# Antibody variants against a GIY-YIG domain protein

The target was a GIY-YIG domain-containing protein from the Patescibacteria group, and the sequence used may represent just one of its domains. The site lay mainly on helices near its C-terminus, where basic residues mingle with polar and hydrophobic ones.

Target sequence: MYYVYIIKLSNNLLYTGRSDNLTRRMLEHNRGKVKATKNYRPIKLIYYEAFCVKLDTIRREKYLKTTQGKRMIKLMLKESIK

Starting antibody Fv: VH: QVQLVQSGAEVKKPGSSVKVSCKASGGSFSLEGVSWVRQAPGQGLEWMGWIHPRHNVKNYAQKFQGRVIITADESSNTAYMELNSLKSEDTAVYYCAKEGYVYDDDGDFVYVDALAIWGQGTMVTVSS VL: DIVLTQTPLSLPVSLGDQASISCRSSQSLLDDDGNTNLHWYLQKPGQSPKLLIYKVSNRFSGVPDRFSGSGSGTDFTLKISRVEAEDLGVYFCSQRSVDYPDTFGAGTKLELK

Structure prediction before any mutation:
């Protein structure tokens, strides 16, 4: 399985990423091994989607990073991002 | 890329409702969404709302809040826009539209964060 | 809502002329990611709008290179280097920000003198 995920950073901003192992990836984020999120720890996993095919996760991550995707995230995760 | 095909023109009386359909072929709305945009004769474009069918989230422009209902049916790959309490100023062409994509010079997938794919439009005429 | 002001509203041209259309936004369209979602559409009579330029300067598929977009912040320009008959119609700018809704300029009609 391949995952697209959204984490909430300590500055209340969101980060979207991909992984084939969510548990390992969340540990990497919280241990400061990911440059993009190192300075905004601790992080919290708030959402993920699972795909059988890696290419679908790549396309999905690209969509979630668009402005329309960010708008959707705000509506869909309204309570999670408070 | 996907094609959007809309239902036919309608003539309505003031106070009635209209429901316009938008069917996707060659793709779906399930991982993305669809917007509705209208255009009164000789006028500009006006965004009405958007729906993401899979997540069942939607947003309506303030102007239409309370009068517009946007829905979708994933099994038929069809979205709907219903506008209630019609007035003569609701006479317009109603479009559905969605985002598209391109491949760049390196062959990489690039999402187009704009309304790249439009239905043919549905003329709705409201007259007494 | 973000207001887009287009000028001119009508642009009479001869075939072969250069044309220039302005779009001014009521606020900066630069987002936190460094992107600017300012787009240009052409609507020919009896047709749906067609996307020409996305994100200020990127030509969409099949759009001739005589079309170019430029600008930043609040001021944007669409240029046509040599107007052809198929370029006649109404041009709209549009914006997309993190907050709904998408908005459109009032349009610029490109027409023959």
């Amino acid at each position: 399985m391949y995952y697209v995920y959204i984490i909430k950073l300590s500055n209340n901003l969101l980060y979207t990423g991909r992984s084939d192992n969510l548990t390992r990836r969340m540990l990497e984020h919280n241990r400061g091994k990911v440059k993009a999120t190192k300075n905004y720890r601790p992080i919290k996993l708030i959402y993920y989607e699972a795909f059988c095919v890696k290419l679908d996760t790549i396309r999905r991550e690209k969509y979630l990073k668009t402005t329309q995707g960010k708008r959707m995230i705000k509506l869909m995760l309204k309570e999670s991002i408070k | 890329q996907v094609q959007l095909v809309q239902s036919g023109a309608e003539v309505k009386k003031p106070g009635s409702s209209v429901k316009v359909s938008c069917k996707a072929s060659g793709g779906s709305f399930s991982l993305e969404g669809v917007s509705w945009v209208r255009q009164a004769p000789g006028q500009g474009l006006e965004w009405m709302g958007w729906i993401h069918p899979r997540h069942n989230v939607k947003n309506y422009a303030q102007k239409f809040q309370g009068r517009v209902i946007i829905t979708a049916d994933e099994s038929s790959n069809t979205a709907y826009m219903e506008l209630n309490s019609l007035k003569s100023e609701d006479t317009a062409v109603y479009y559905c539209a969605k985002e598209g994509y391109v491949y760049d010079d390196d062959g990489d997938f690039v999402y187009v964060d704009a309304l790249a794919i439009w239905g043919q439009g549905t003329m709705v005429t409201v007259s007494s | 809502d973000i207001v887009l002001t287009q000028t001119p509203l009508s642009l009479p041209v001869s075939l072969g002329d250069q044309a220039s259309i302005s779009c001014r936004s009521s606020q900066s369209l630069l987002d936190d990611d460094g992107n600017t979602n300012l787009h240009w559409y052409l609507q020919k009579p009896g047709q749906s709008p067609k996307l020409l330029i996305y994100k200020v300067s990127n030509r969409f598929s099949g759009v001739p290179d005589r079309f170019s977009g430029s600008g930043s912040g609040t001021d944007f320009t669409l240029k046509i280097s040599r107007v052809e008959a198929e370029d006649l119609g109404v041009y709209f700018c549009s914006q997309r920000s993190v907050d709904y809704p998408d908005t459109f300029g009032a349009g610029t009609k490109l027409e023959l003198k």

All structures and binding outcomes described here came from a model, and none was measured. Residues are numbered sequentially along each chain, without a standard antibody scheme. Each variant was made from, and compared with, the baseline, meaning the best design up to that point.

## Target T66 to Q68 and the hydrophobic patch

The heavy-chain replacement D113L, in CDR-H3, was predicted to destabilize the complex severely. The aspartate had hydrogen-bonded to target T67 and to the backbone of T67 and Q68. Leucine still lay against target T66 and Q68, but its hydrocarbon side chain cannot accept hydrogen bonds, which probably explained the loss.

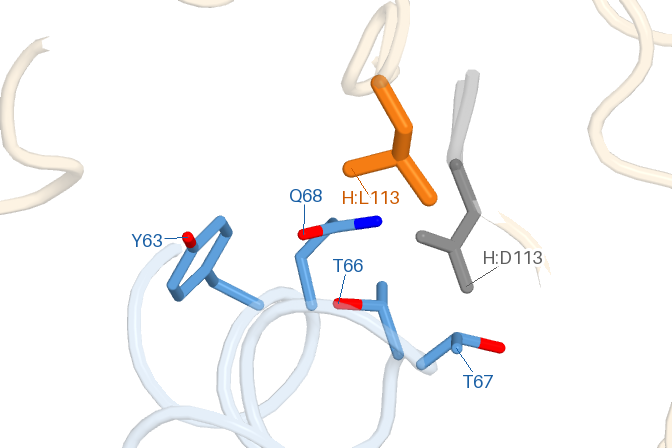
Heavy-chain D113L is shown with target Y63, T66, T67 and Q68, with the old side chain gray, the new one orange and target residues blue. These views use one predicted model apiece and draw its polar contacts as dashes; the text goes by what most predictions agree on, which may be fewer bonds.

Heavy-chain V57F, in CDR-H2, ranked worse. Like valine, phenylalanine rested on the hydrophobic target residues L75 and M76. However, heavy-chain H55 lost its hydrogen bond to target R60 and its contact with M72, suggesting that the ring crowded its neighbors.

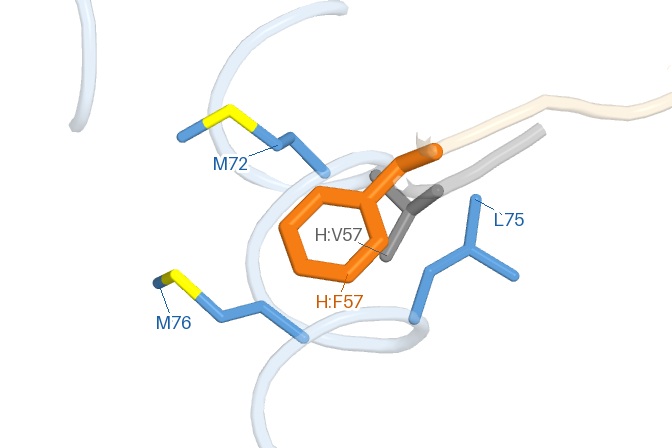
Heavy-chain V57F is shown beside target M72, L75 and M76.

Together, light-chain V98S and D102L in CDR-L3 were expected to reduce affinity. Valine had leaned on target K70 and K74, whereas serine met T67 instead. Leucine gave up the aspartate's salt bridge to target R71 and found no lasting partner. Either loss could have been responsible.

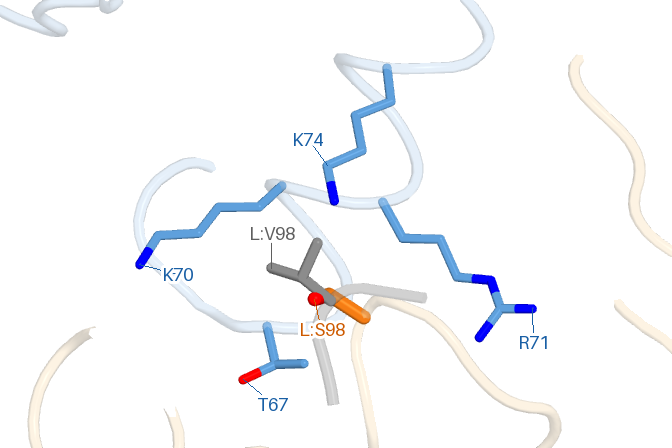
Light-chain V98S is shown with target T67, K70, R71 and K74.

Heavy-chain V57Y was expected to hurt. Tyrosine reached target M72 as well as L75 and M76, but heavy-chain H55 came away from target R60, M72 and M76. Both aromatic replacements thus disturbed the same neighbor, so this position seemed better suited to a compact side chain.

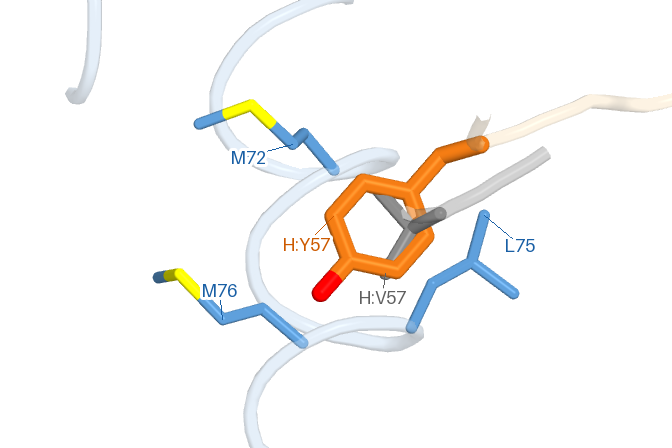
Heavy-chain V57Y is shown against target M72, L75 and M76.

## Target R59 to T67 and the adjoining helix

Heavy-chain F109W, in CDR-H3, was predicted to destabilize the complex. Phenylalanine had lain against target R59 while its backbone hydrogen-bonded to K62. Tryptophan only grazed R59 and lost that bond, perhaps because the larger ring could not settle in the same place.

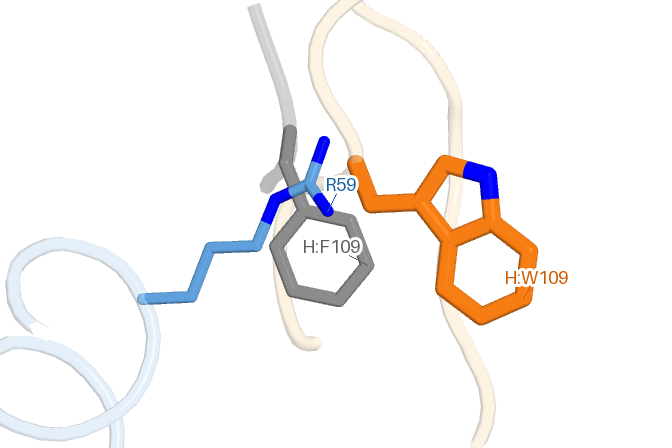
Heavy-chain F109W is shown near target R59, with the old binder laid onto the new pose.

With heavy-chain Y111F, predicted affinity was essentially unchanged, and the baseline stayed. The ring kept its contact with target Y63 and traded T66 for K62. The tyrosine hydroxyl therefore appeared dispensable.

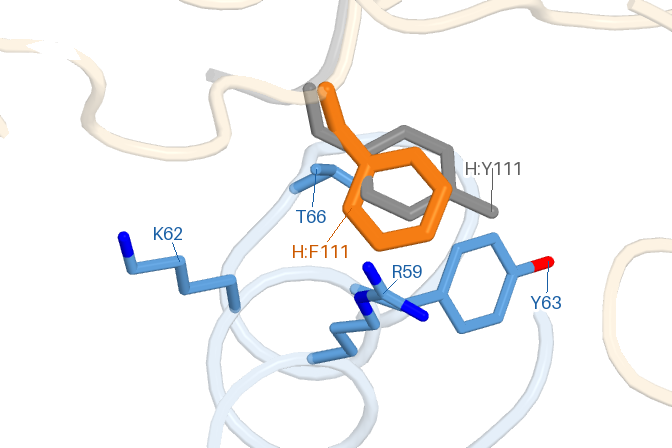
Heavy-chain Y111F is shown among target R59, K62, Y63 and T66.

Light-chain N37I and R96Y, made together, ranked about level with the baseline and were not kept. Isoleucine, in CDR-L1, lost the asparagine's hydrogen bond to target T67. Tyrosine, in CDR-L3, covered target T67, Q68 and R71 as arginine had, without placing a positive charge beside R71. A loss and a gain may have canceled, though neither replacement was tested alone.

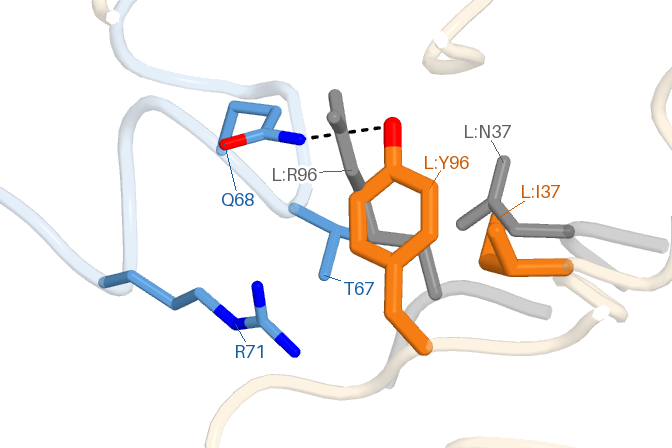
Light-chain N37I and R96Y are shown with target T67, Q68 and R71.

Heavy-chain D113G was expected to reduce affinity sharply. Glycine made only glancing contact with target Q68, and the aspartate's hydrogen bonds disappeared. New contacts from CDR-H1 to target F51 and R59 suggested a shifted pose. Since both a bulky residue and a minimal one fared badly here, the missing carboxylate was the likeliest cause.

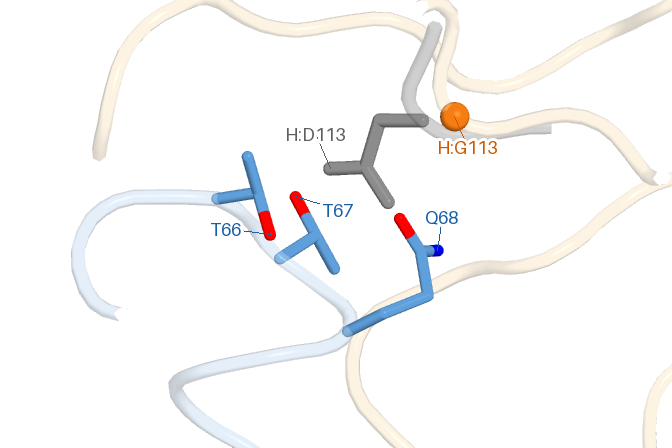
Heavy-chain D113G is shown beside target T66, T67 and Q68.

## Target R71, R60 and M72

Light-chain Y100S, in CDR-L3, was expected to enhance affinity and became the new baseline. Tyrosine had rested on target R71 and L75, while serine hydrogen-bonded to R71 through its backbone. Heavy-chain W50 also gained contact with R71, so removing the ring may have let that arginine nestle between the two antibody chains.

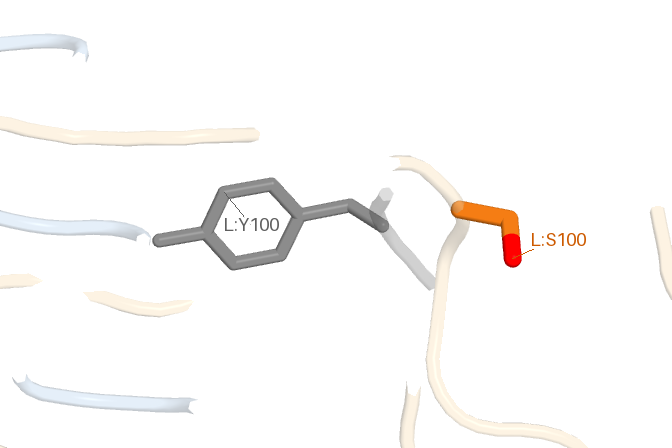
Light-chain Y100S is shown with the old binder laid onto the new pose and no target residue close enough to draw.

Heavy-chain L31T, in CDR-H1, was expected neither to help nor to hurt, and was set aside. Both residues hydrogen-bonded to target R60 through the backbone, an interaction that needs no particular side chain.

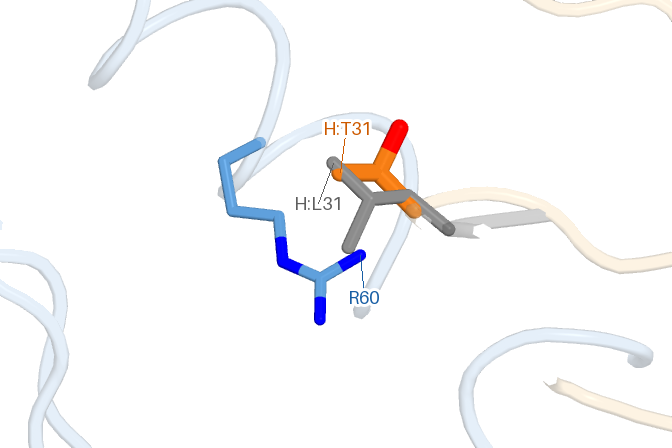
Heavy-chain L31T is shown next to target R60.

The heavy-chain pair H52I and Y101F was predicted to stabilize the complex, and both were carried into the baseline. Isoleucine, in CDR-H2, took over the histidine's contact with target M72, plausibly a better match for a nonpolar methionine. Position 101, in CDR-H3, had no persistent target contact before or after. Elsewhere, the heavy-chain G33 backbone gained a hydrogen bond to target Y63, and light-chain R96 replaced heavy-chain E99 in hydrogen-bonding to target Q68. Neither replacement could be credited alone.

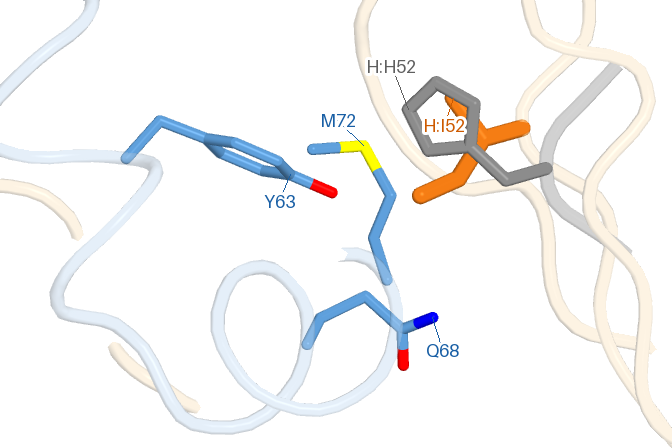
Heavy-chain H52I is shown with target Y63, Q68 and M72.

## Around target Y63 and Q68

Combining heavy-chain W50L and Y111Q gave a variant that ranked worse. Tryptophan, in CDR-H2, had spanned target Q68, R71 and L75, but leucine merely brushed Q68. Glutamine kept target Y63 while losing the tyrosine's contacts with K62 and T66, and CDR-H1 lost its backbone hydrogen bonds to target R60 and Y63. The loss of either broad aromatic surface could have contributed.

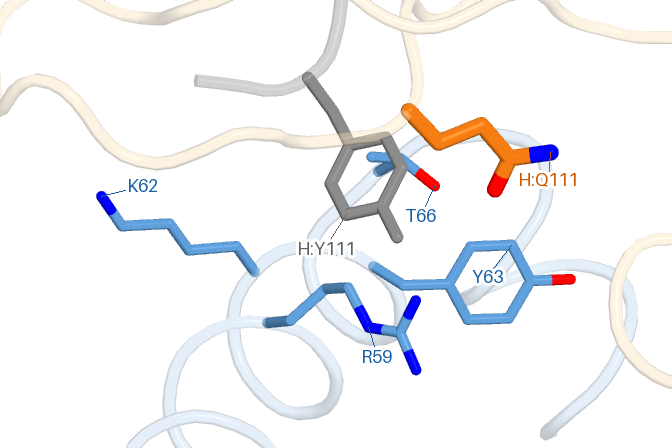
Heavy-chain Y111Q is shown among target R59, K62, Y63 and T66.

Heavy-chain N56G left the predicted stability much as it was and was not adopted. Neither residue at this CDR-H2 position engaged the target consistently, so there was little to gain or lose.

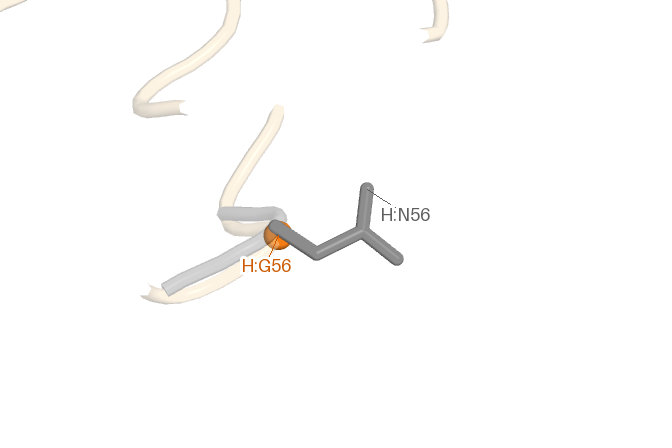
Heavy-chain N56G is shown with no target residue near enough to draw.

Heavy-chain G33V, in CDR-H1, ranked about the same, so glycine remained. Valine preserved the backbone hydrogen bond to target Y63 and added contact with Q68. Meanwhile, heavy-chain W50 and light-chain R96 lost their interactions with Q68, so the new side chain seemed to redistribute contacts without a net benefit.

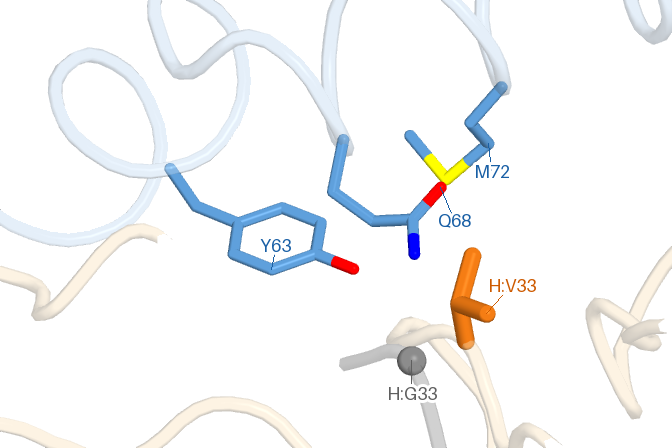
Heavy-chain G33V is shown with target Y63, Q68 and M72.

On its own, heavy-chain W50Q was expected to hurt. Glutamine scarcely reached target Q68 and R71 and left L75, while the hydrogen bond from heavy-chain G33 to target Y63 vanished. A flexible polar side chain apparently could not stand in for the wide indole ring, consistent with the earlier variant containing W50L.

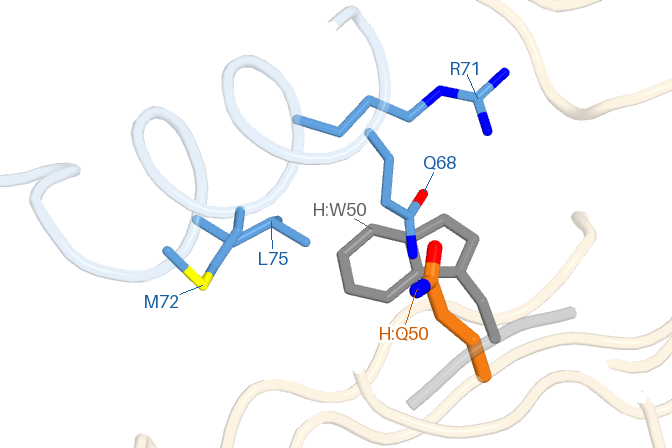
Heavy-chain W50Q is shown near target Q68, R71, M72 and L75.

Heavy-chain E32T, in CDR-H1, made little difference to predicted affinity and was not retained. Threonine sat against target Y63 as glutamate had, suggesting that this contact did not depend on a negative charge.

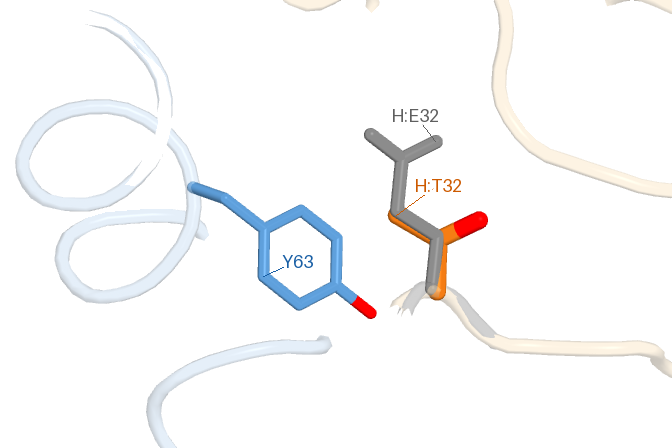
Heavy-chain E32T is shown beside target Y63.

## The whole interface

The best design carried light-chain Y100S with heavy-chain H52I and Y101F. It ranked far better than the starting antibody, and its interface was predicted with confidence.

Final design: VH: QVQLVQSGAEVKKPGSSVKVSCKASGGSFSLEGVSWVRQAPGQGLEWMGWIIPRHNVKNYAQKFQGRVIITADESSNTAYMELNSLKSEDTAVYYCAKEGFVYDDDGDFVYVDALAIWGQGTMVTVSS VL: DIVLTQTPLSLPVSLGDQASISCRSSQSLLDDDGNTNLHWYLQKPGQSPKLLIYKVSNRFSGVPDRFSGSGSGTDFTLKISRVEAEDLGVYFCSQRSVDSPDTFGAGTKLELK

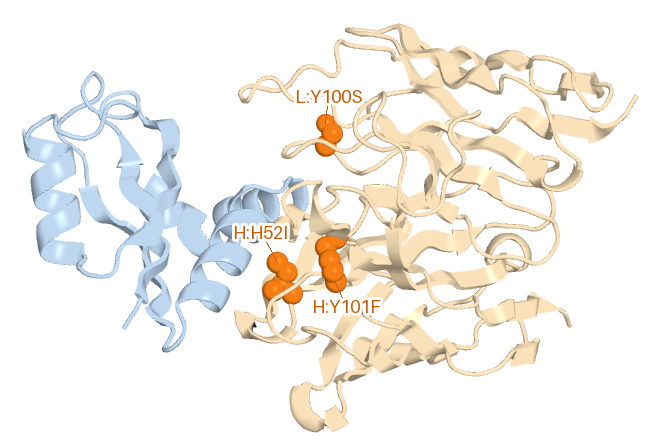
The final complex is shown with the target pale blue, the binder pale orange and side chains that differ from the start as orange spheres.

The predictions most strongly favored keeping aspartate at heavy-chain 113, where it accepted hydrogen bonds around target T67. They also favored broad aromatic surfaces: heavy-chain W50 across target Q68, R71 and L75, and tyrosine or phenylalanine at heavy-chain 111 against target Y63. Near target R59, phenylalanine was preferred to tryptophan at heavy-chain 109.

On the hydrophobic patch of target M72, L75 and M76, the favored design used aliphatic side chains, heavy-chain V57 and I52, although isoleucine was tested only alongside Y101F. Beside target R71, a small serine was preferred to tyrosine at light-chain 100. Light-chain D33, D99 and D102 formed salt bridges with target K70, K74 and R71, respectively, but their individual value was not isolated. Heavy-chain positions 31, 32, 33 and 56 tolerated the replacements tried.

In the heavy chain, the predictions argued against removing the carboxylate at 113, shrinking W50, or adding aromatic bulk at 57 and 109. In the light chain, they argued against giving up V98 and D102 together.